The target is a lipoyl-binding domain-containing protein from Aquimarina, or possibly one domain of it: METQEEKIMKELIKMPSAMEEPMRIGDICHLRNSKVKKGDIIIIIESENYYMEIEAPINGLIQYNVEKNQLVMTGDLLCTIDKEQDIRI

The starting binder is an antibody Fv: VH: EVKLVESGGGLVQPGGSLRLSCATSGFTFSDYKMAWVRQPPGKALEWLAFIRDKANGETTDYSASVKGRFTISRDNSQSILYLQMNTLRAEDSATYYCARVWRTFSAIEYWGQGTLVTVSA VL: QVLMTQTPLSLPVSLGDQASISCRSSQSVDDPNMKRALEWYLQKPGQSPKLLIYKASYRASGVPDRFSGSGSGTDFTLKISRVEAEDLGVYYCFQRGRGQSTFGGGTKLEIK

The two are predicted to dock like this:
């Protein structure tokens, strides 16, 4: 129980503040439950004149909470990343 | 198939007026933002005017070069974009393109073949 | 008004050369999370312009992977890894803004 909780760490990725809202999800950049690396662009969000490229803040398995064309606003949950633990050596 | 066909170009004297039309087909016109872009012979592209889709109130933006002289408008029932050009000058001589902007992102996705306007005394 | 400066104005190349075209915007975005849309268009001789690149680096449908865009803020670059005859024409950058949009002056790609 304690060991399992230490191995599982979720990072919540929320929409940052924006100059134009609502914005819409333009691209879901990875497959569901796939591995991403810190710095990978994971979601593209668009408005009339601007866009955001949301980067993975950590390595891990990504799970999306939004879909293409969905309208989003500041603070909306976009995805989670389950941190991949370094098991060895 | 998306089609944009400009018409109404021609020869006009300085100070005159001309109305350009862009007949559209192959998409739900009222859902799309539209633009006019011109190109003088042998020169660069120049954005002129932008009109928003129905859901965004059909509001308009103009370049400084034409603001107050040109009016962009749309007829969503007929799927036609217009450019009313008043107080024409020699420097307004150009090929005028009708353009469809991406519904969800503002890139200019489709361009017509253009209509030529010549302002000459 | 936003000004878009393209260099060079003319770019003579041999087929198979790498080509690089620069676009500089007079203004940047104040928001740390937001990027202003930046596009590249190609106008082939006798044709209407066509979209090549949007959001600075994303290829439009049907655009070969030898075209790549990069840059952010005020400085943007279009690269062609191996120029082919069908790549000839005038390249324009374009930036949208609130109530204002601007093309660069164009770069003519031509064979030596």

The site spans two neighbouring stretches of the target. One runs from Pro16 to Met23 and is mostly loop. The other, from Ile44 to Glu53, forms two strands and the loop between them, and presents Tyr50 and Tyr51 among the acidic Glu46, Glu48 and Glu53.

Binder residues are marked VH or VL, and numbering is sequential along each chain. Each step is compared with the reference, the best design up to that point. All structures and outcomes here are computed predictions about the interface, not measurements.

## Step 1: VH 52 and VL 29

VH Arg52 forms a salt bridge with target Glu48, and VL Val29 rests against target Tyr50. Consider VH Arg52→Thr with VL Val29→Ile, a pair predicted to worsen binding greatly. The variant has no reliable placement on the target. Losing the charge pair seems a likelier cause than adding a methyl group, though neither is tested alone.

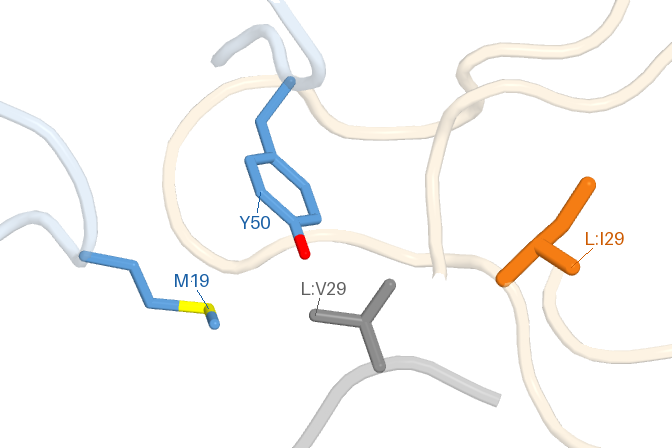
VL Val29→Ile overlaid on the reference pose near target Met19 and Tyr50, with the old side chain gray, the new one orange and target residues blue. Only one of the repeated predictions is pictured each time, with dashes for its possible hydrogen bonds; the text goes by what most predictions agree on, which may be fewer bonds.

## Step 2: VL 56 and VL 96

VL Ala56 grazes target Tyr51, while VL Arg96 hydrogen-bonds to target Asn49. The binder with VL Ala56→Phe and VL Arg96→Asn is expected to bind far less avidly than the reference. Its new contacts are uncertain. A rigid phenyl ring may crowd Tyr51, or asparagine may be poorly placed to keep the hydrogen bond.

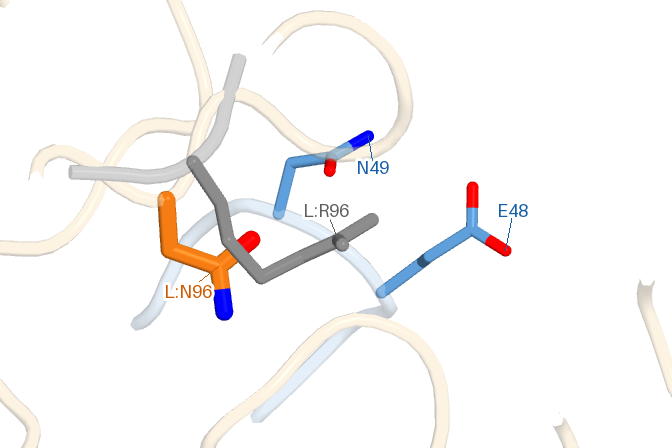
VL Arg96→Asn overlaid on the reference pose beside target Glu48 and Asn49.

## Step 3: VH 105 and VL 96

VH Phe105→Tyr adds a hydroxyl to a ring lying against target Glu46 and Tyr51, and VL Arg96→Glu reverses the charge on the partner of target Asn49. With these mutations, predicted binding suffers badly, and no convincing pose emerges. A new carboxylate near target Glu48 could be repelled, though the hydroxyl may also contribute.

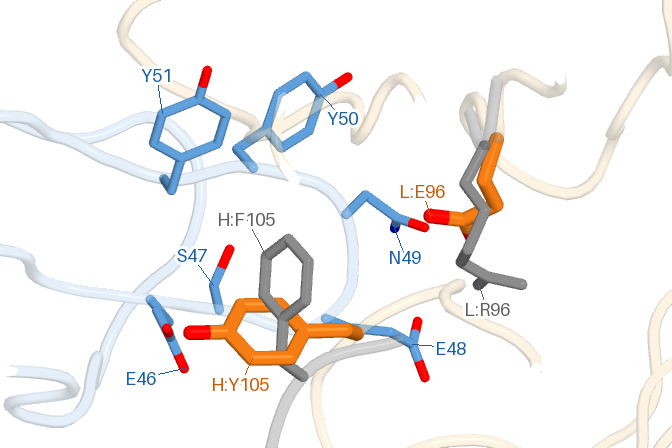
VH Phe105→Tyr and VL Arg96→Glu overlaid on the reference pose along target Glu46 through Tyr51.

## Step 4: VH 33 and VL 31

VH Lys33 lies against target Glu48, and VL Asp31 against target Met19. Consider VH Lys33→His with VL Asp31→Gln, which sharply weakens modelled binding and leaves the pose uncertain. Histidine is shorter than lysine and mostly neutral, so it plausibly makes a poorer partner for glutamate.

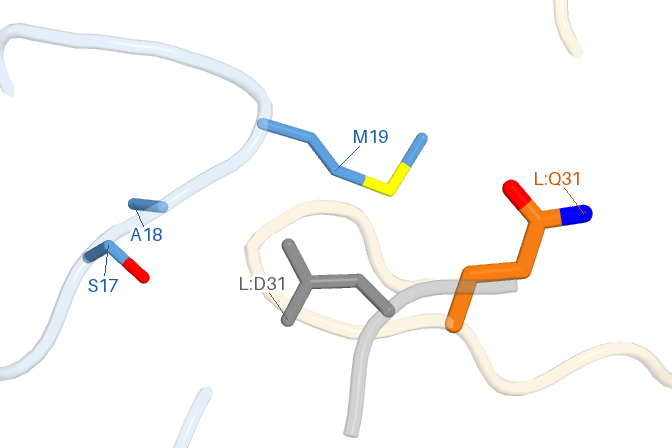
VL Asp31→Gln overlaid on the reference pose near target Ser17, Ala18 and Met19.

## Step 5: VH 52 and VL 35

VH Arg52→Met removes the charge paired with target Glu48. VL Lys35→Arg alters a residue that salt-bridges target Glu53 and meets target Tyr51 through both packing and a backbone hydrogen bond. This binder is predicted to hold the target much less avidly than the reference. It cannot be placed with confidence. As in step 1, the missing VH arginine is a suspect, but the broader tip of VL Arg35 may also fit poorly.

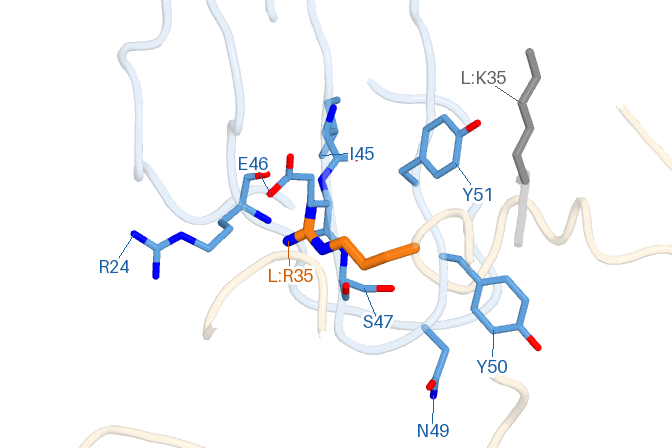
VL Lys35→Arg overlaid on the reference pose, with target residues including Asn49, Tyr50 and Tyr51.

## Step 6: VH 104 and VL 34

VH Thr104 contacts target Arg24, and VL Met34 nestles among target Ala18, Met19, Met23, Tyr50 and Met52. With VH Thr104→Tyr and VL Met34→Ala, computed binding suffers heavily, and no dependable complex results. Alanine would probably leave that hydrophobic patch unfilled, while tyrosine may be too large for its spot.

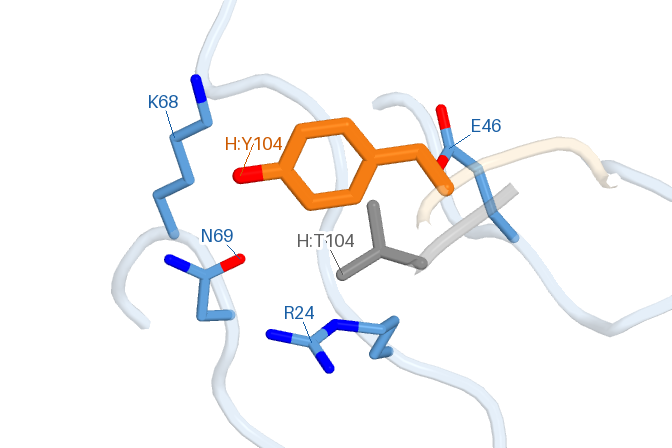
VH Thr104→Tyr overlaid on the reference pose near target Arg24, Glu46, Lys68 and Asn69.

## Step 7: VH 33 and VL 31

Now consider VH Lys33→Ala and VL Asp31→Tyr, which replace the residues touching target Glu48 and Met19, respectively. The pair is predicted to make binding far worse, and the pose is unreliable. Like step 4, this takes a positive charge away from Glu48 and enlarges VL 31, so either could be responsible.

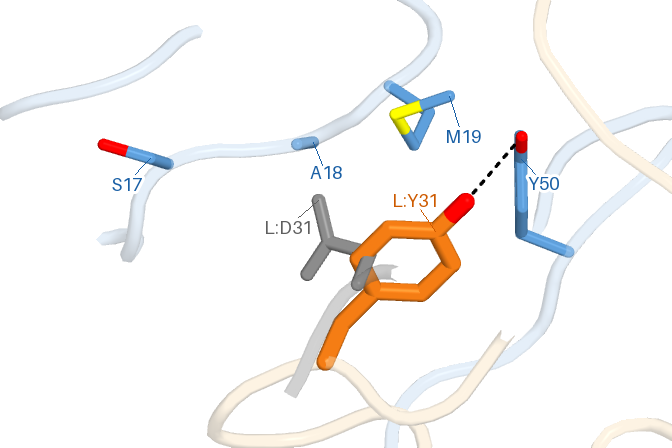
VL Asp31→Tyr with target Ser17, Ala18, Met19 and Tyr50.

## Step 8: VH 104 and VL 36

VH Thr104 leans on target Arg24, and VL Arg36 on target Tyr50. The binder with VH Thr104→Ser and VL Arg36→Pro is expected to bind more avidly than the starting design, and replaces it as the reference.

VH Ser104 only brushes target Arg24 and Glu46, and VL Pro36 skims target Asn49, Tyr50 and Tyr51, so contacts do not explain the gain. Proline might stiffen CDR-L1 between VL 35 and VL 37, whose backbones both hydrogen-bond to the target, but its effect cannot be separated from the serine's.

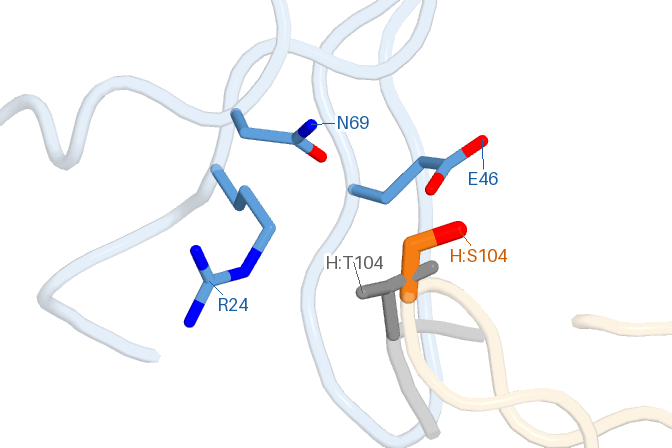
VH Thr104→Ser with target Arg24, Glu46 and Asn69.

## Step 9: VH 104 and VL 55

VH Ser104→Asn enlarges a residue lightly touching target Arg24 and Glu46. VL Lys55→Tyr replaces one that salt-bridges Glu46, lies against target Tyr51 and hydrogen-bonds to it through the binder's backbone. Here predicted binding suffers severely, with no trustworthy pose. Tyrosine cannot supply the charge that complements Glu46, which may account for the loss.

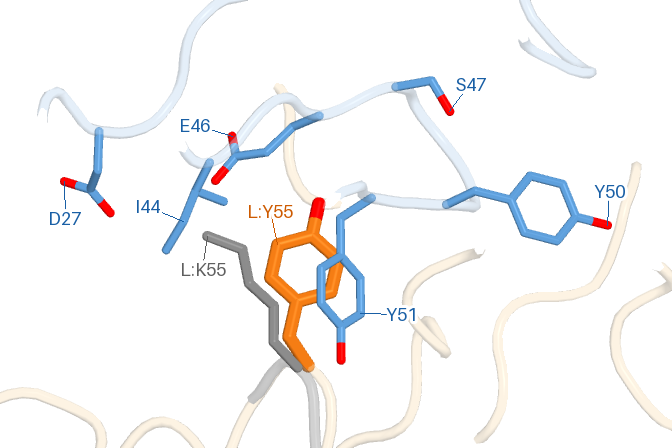
VL Lys55→Tyr overlaid on the reference pose, with target residues including Ile44, Glu46 and Tyr51.

## Step 10: VH 104, VL 35 and VL 36

VL Lys35 engages target Tyr51 and Glu53, whereas VH Ser104 and VL Pro36 make only glancing contacts. Consider VH Ser104→Met, VL Lys35→Leu and VL Pro36→Thr, which together greatly weaken modelled binding. The binder's position is unresolved. Leucine cannot form the Glu53 salt bridge, and giving up proline may loosen the loop. Extra bulk at VH 104 is another possible cause.

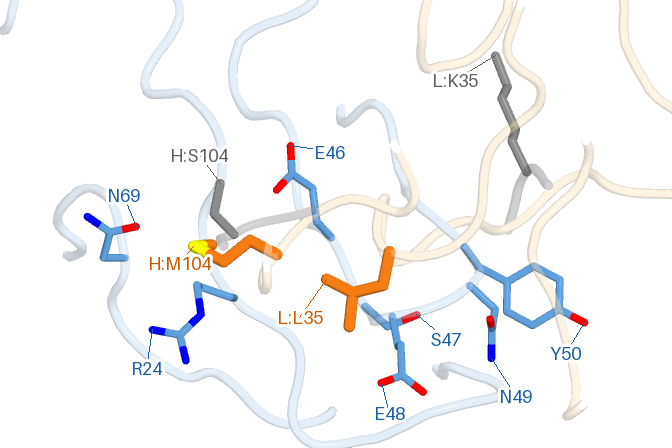
VL Lys35→Leu and VH Ser104→Met overlaid on the reference pose, with target residues including Arg24, Glu46 and Tyr50.

## Step 11: VH 106, VL 31 and VL 58

VH Ser106 hydrogen-bonds to the backbone of target Glu48, and VL Asp31 touches target Met19. VL Tyr58 sits against target Ile44 and hydrogen-bonds to target Glu53. The binder with VH Ser106→Gln, VL Asp31→Glu and VL Tyr58→Asn is predicted to bind far less avidly than the reference.

VH Gln106 contacts Glu48 without the hydrogen bond, VL Glu31 meets target Ser17 and Met19, and VL Asn58 finds no lasting partner. The pose also shifts: VH Phe105 loses its packing against target Glu46 and Tyr51, and VL Asn33 its bond to the Ser17 backbone. Local losses seem to spread across the interface.

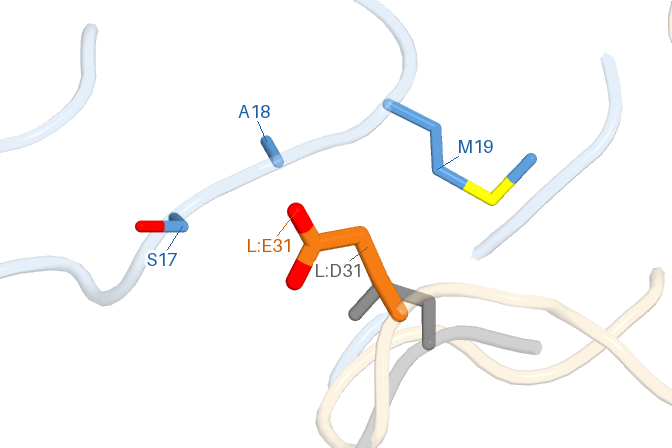
VL Asp31→Glu with target Ser17, Ala18 and Met19.

## Step 12: VH 104 and VL 33

VH Ser104 grazes target Arg24 and Glu46. VL Asn33 touches target Pro16 and Met52 and hydrogen-bonds to the backbone of target Ser17. With VH Ser104→Gly and VL Asn33→His, computed binding is essentially unaffected, and the reference stays.

VL His33 keeps the packing but not the hydrogen bond, and VH Gly104 just reaches Glu46. That bond may be dispensable, unless the mutations offset each other.

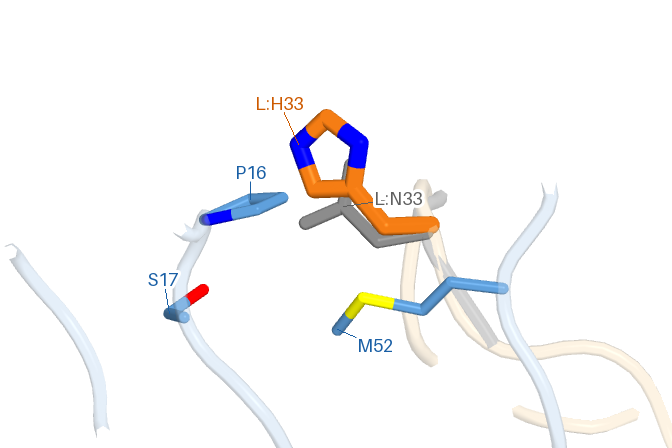
VL Asn33→His with target Pro16, Ser17 and Met52.

## Step 13: VH 105, VL 37 and VL 56

VH Phe105 packs against target Glu46 and Tyr51, VL Ala37 shares a backbone hydrogen bond with target Asn49, and VL Ala56 scarcely reaches Tyr51. Consider VH Phe105→Gly, VL Ala37→Met and VL Ala56→Ile, which together improve predicted binding. All three enter the reference.

VL Met37 keeps the backbone bond and adds packing against target Glu46, Asn49, Tyr50 and Tyr51, while VL Ile56 settles against Tyr51. VH Gly105 only skims target Ser47 and Glu48, but VH Ser104 gains a hydrogen bond to Glu46. Removing the ring may make room for methionine to take over its surface, so these mutations could depend on one another.

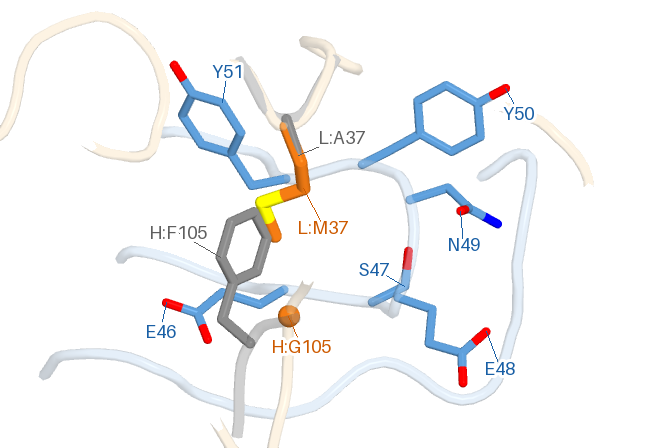
VL Ala37→Met and VH Phe105→Gly along target Glu46 through Tyr51.

## Step 14: VH 50 and VL 36

VH Phe50 makes slight contact with target Glu48, as VL Pro36 does with target Asn49 through Tyr51. The binder with VH Phe50→Lys and VL Pro36→Val is expected to bind much less avidly than the reference. No credible pose is found, and such light contacts hardly explain the drop. Either original residue may help shape the binding loops, an idea that for proline also fits step 10.

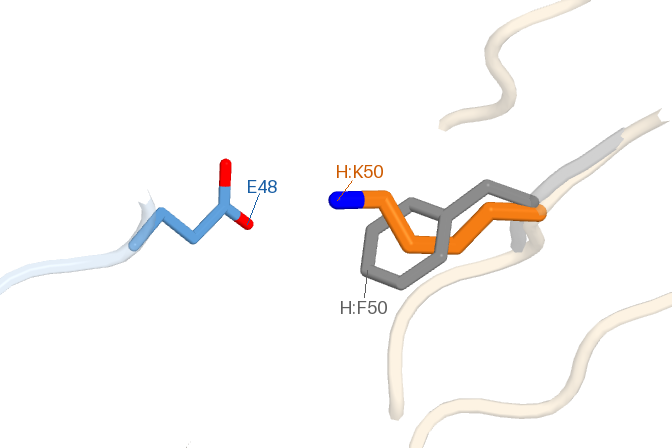
VH Phe50→Lys overlaid on the reference pose beside target Glu48.

## Step 15: VL 31 and VL 96

VL Asp31 rests on target Met19. VL Arg96 now salt-bridges target Glu48, as well as touching and hydrogen-bonding to target Asn49. With VL Asp31→Asn and VL Arg96→Thr, predicted binding improves, and both mutations are kept.

VL Asn31 retains the Met19 contact and adds a hydrogen bond to the backbone of target Ser17, plausibly because its amide can donate one where aspartate cannot. VL Thr96 still hydrogen-bonds to Asn49. The lost salt bridge may be affordable because VH Lys33 and VH Arg52 both pair with Glu48.

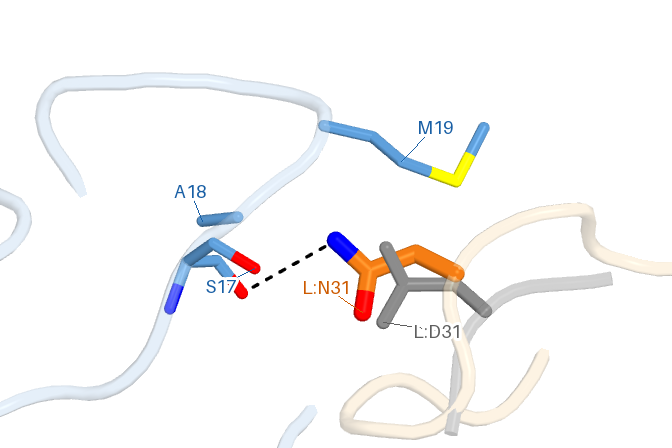
VL Asp31→Asn with target Ser17, Ala18 and Met19.

## The resulting design

The best design comes from step 15 and is predicted to bind far better than the start: VH: EVKLVESGGGLVQPGGSLRLSCATSGFTFSDYKMAWVRQPPGKALEWLAFIRDKANGETTDYSASVKGRFTISRDNSQSILYLQMNTLRAEDSATYYCARVWRSGSAIEYWGQGTLVTVSA VL: QVLMTQTPLSLPVSLGDQASISCRSSQSVDNPNMKPMLEWYLQKPGQSPKLLIYKISYRASGVPDRFSGSGSGTDFTLKISRVEAEDLGVYYCFQTGRGQSTFGGGTKLEIK

It carries Thr104→Ser and Phe105→Gly in VH, and Asp31→Asn, Arg36→Pro, Ala37→Met, Ala56→Ile and Arg96→Thr in VL. Its interface is modelled with confidence.

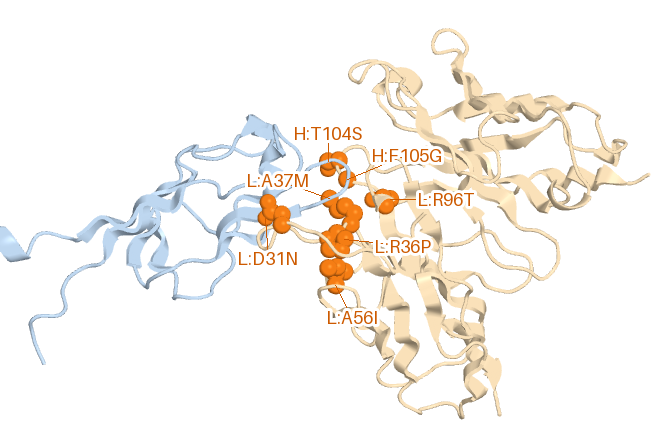
The whole final complex, with the target pale blue, the binder pale orange and side chains that differ from the start as orange spheres.

## What this target wants

The predictions favor an interface built around CDR-L1. VL Met34 fills the methionine-rich patch, VL Met37 and VL Ile56 add hydrophobic packing around target Tyr51, and the backbones of VL 35 and VL 37 pair with the target on either side of VL Pro36.

They also favor positive partners for the target's glutamates: VH Lys33 and VH Arg52 for Glu48, VL Lys55 for Glu46, and VL Lys35 for Glu53. Neutral hydrogen-bonding groups complete the site, with VL Asn31 at target Ser17, VL Thr96 at target Asn49 and VL Tyr58 at target Glu53. Small residues suit VH 104 and, alongside VL Met37, VH 105.

Because every mutation comes with others, single-position lessons remain inferences. Still, the predictions argue against removing those positive charges, trimming VL Met34 or VL Tyr58, replacing VL Pro36, enlarging VH 104 or VL 31, or placing an acid at VL 96 near target Glu48.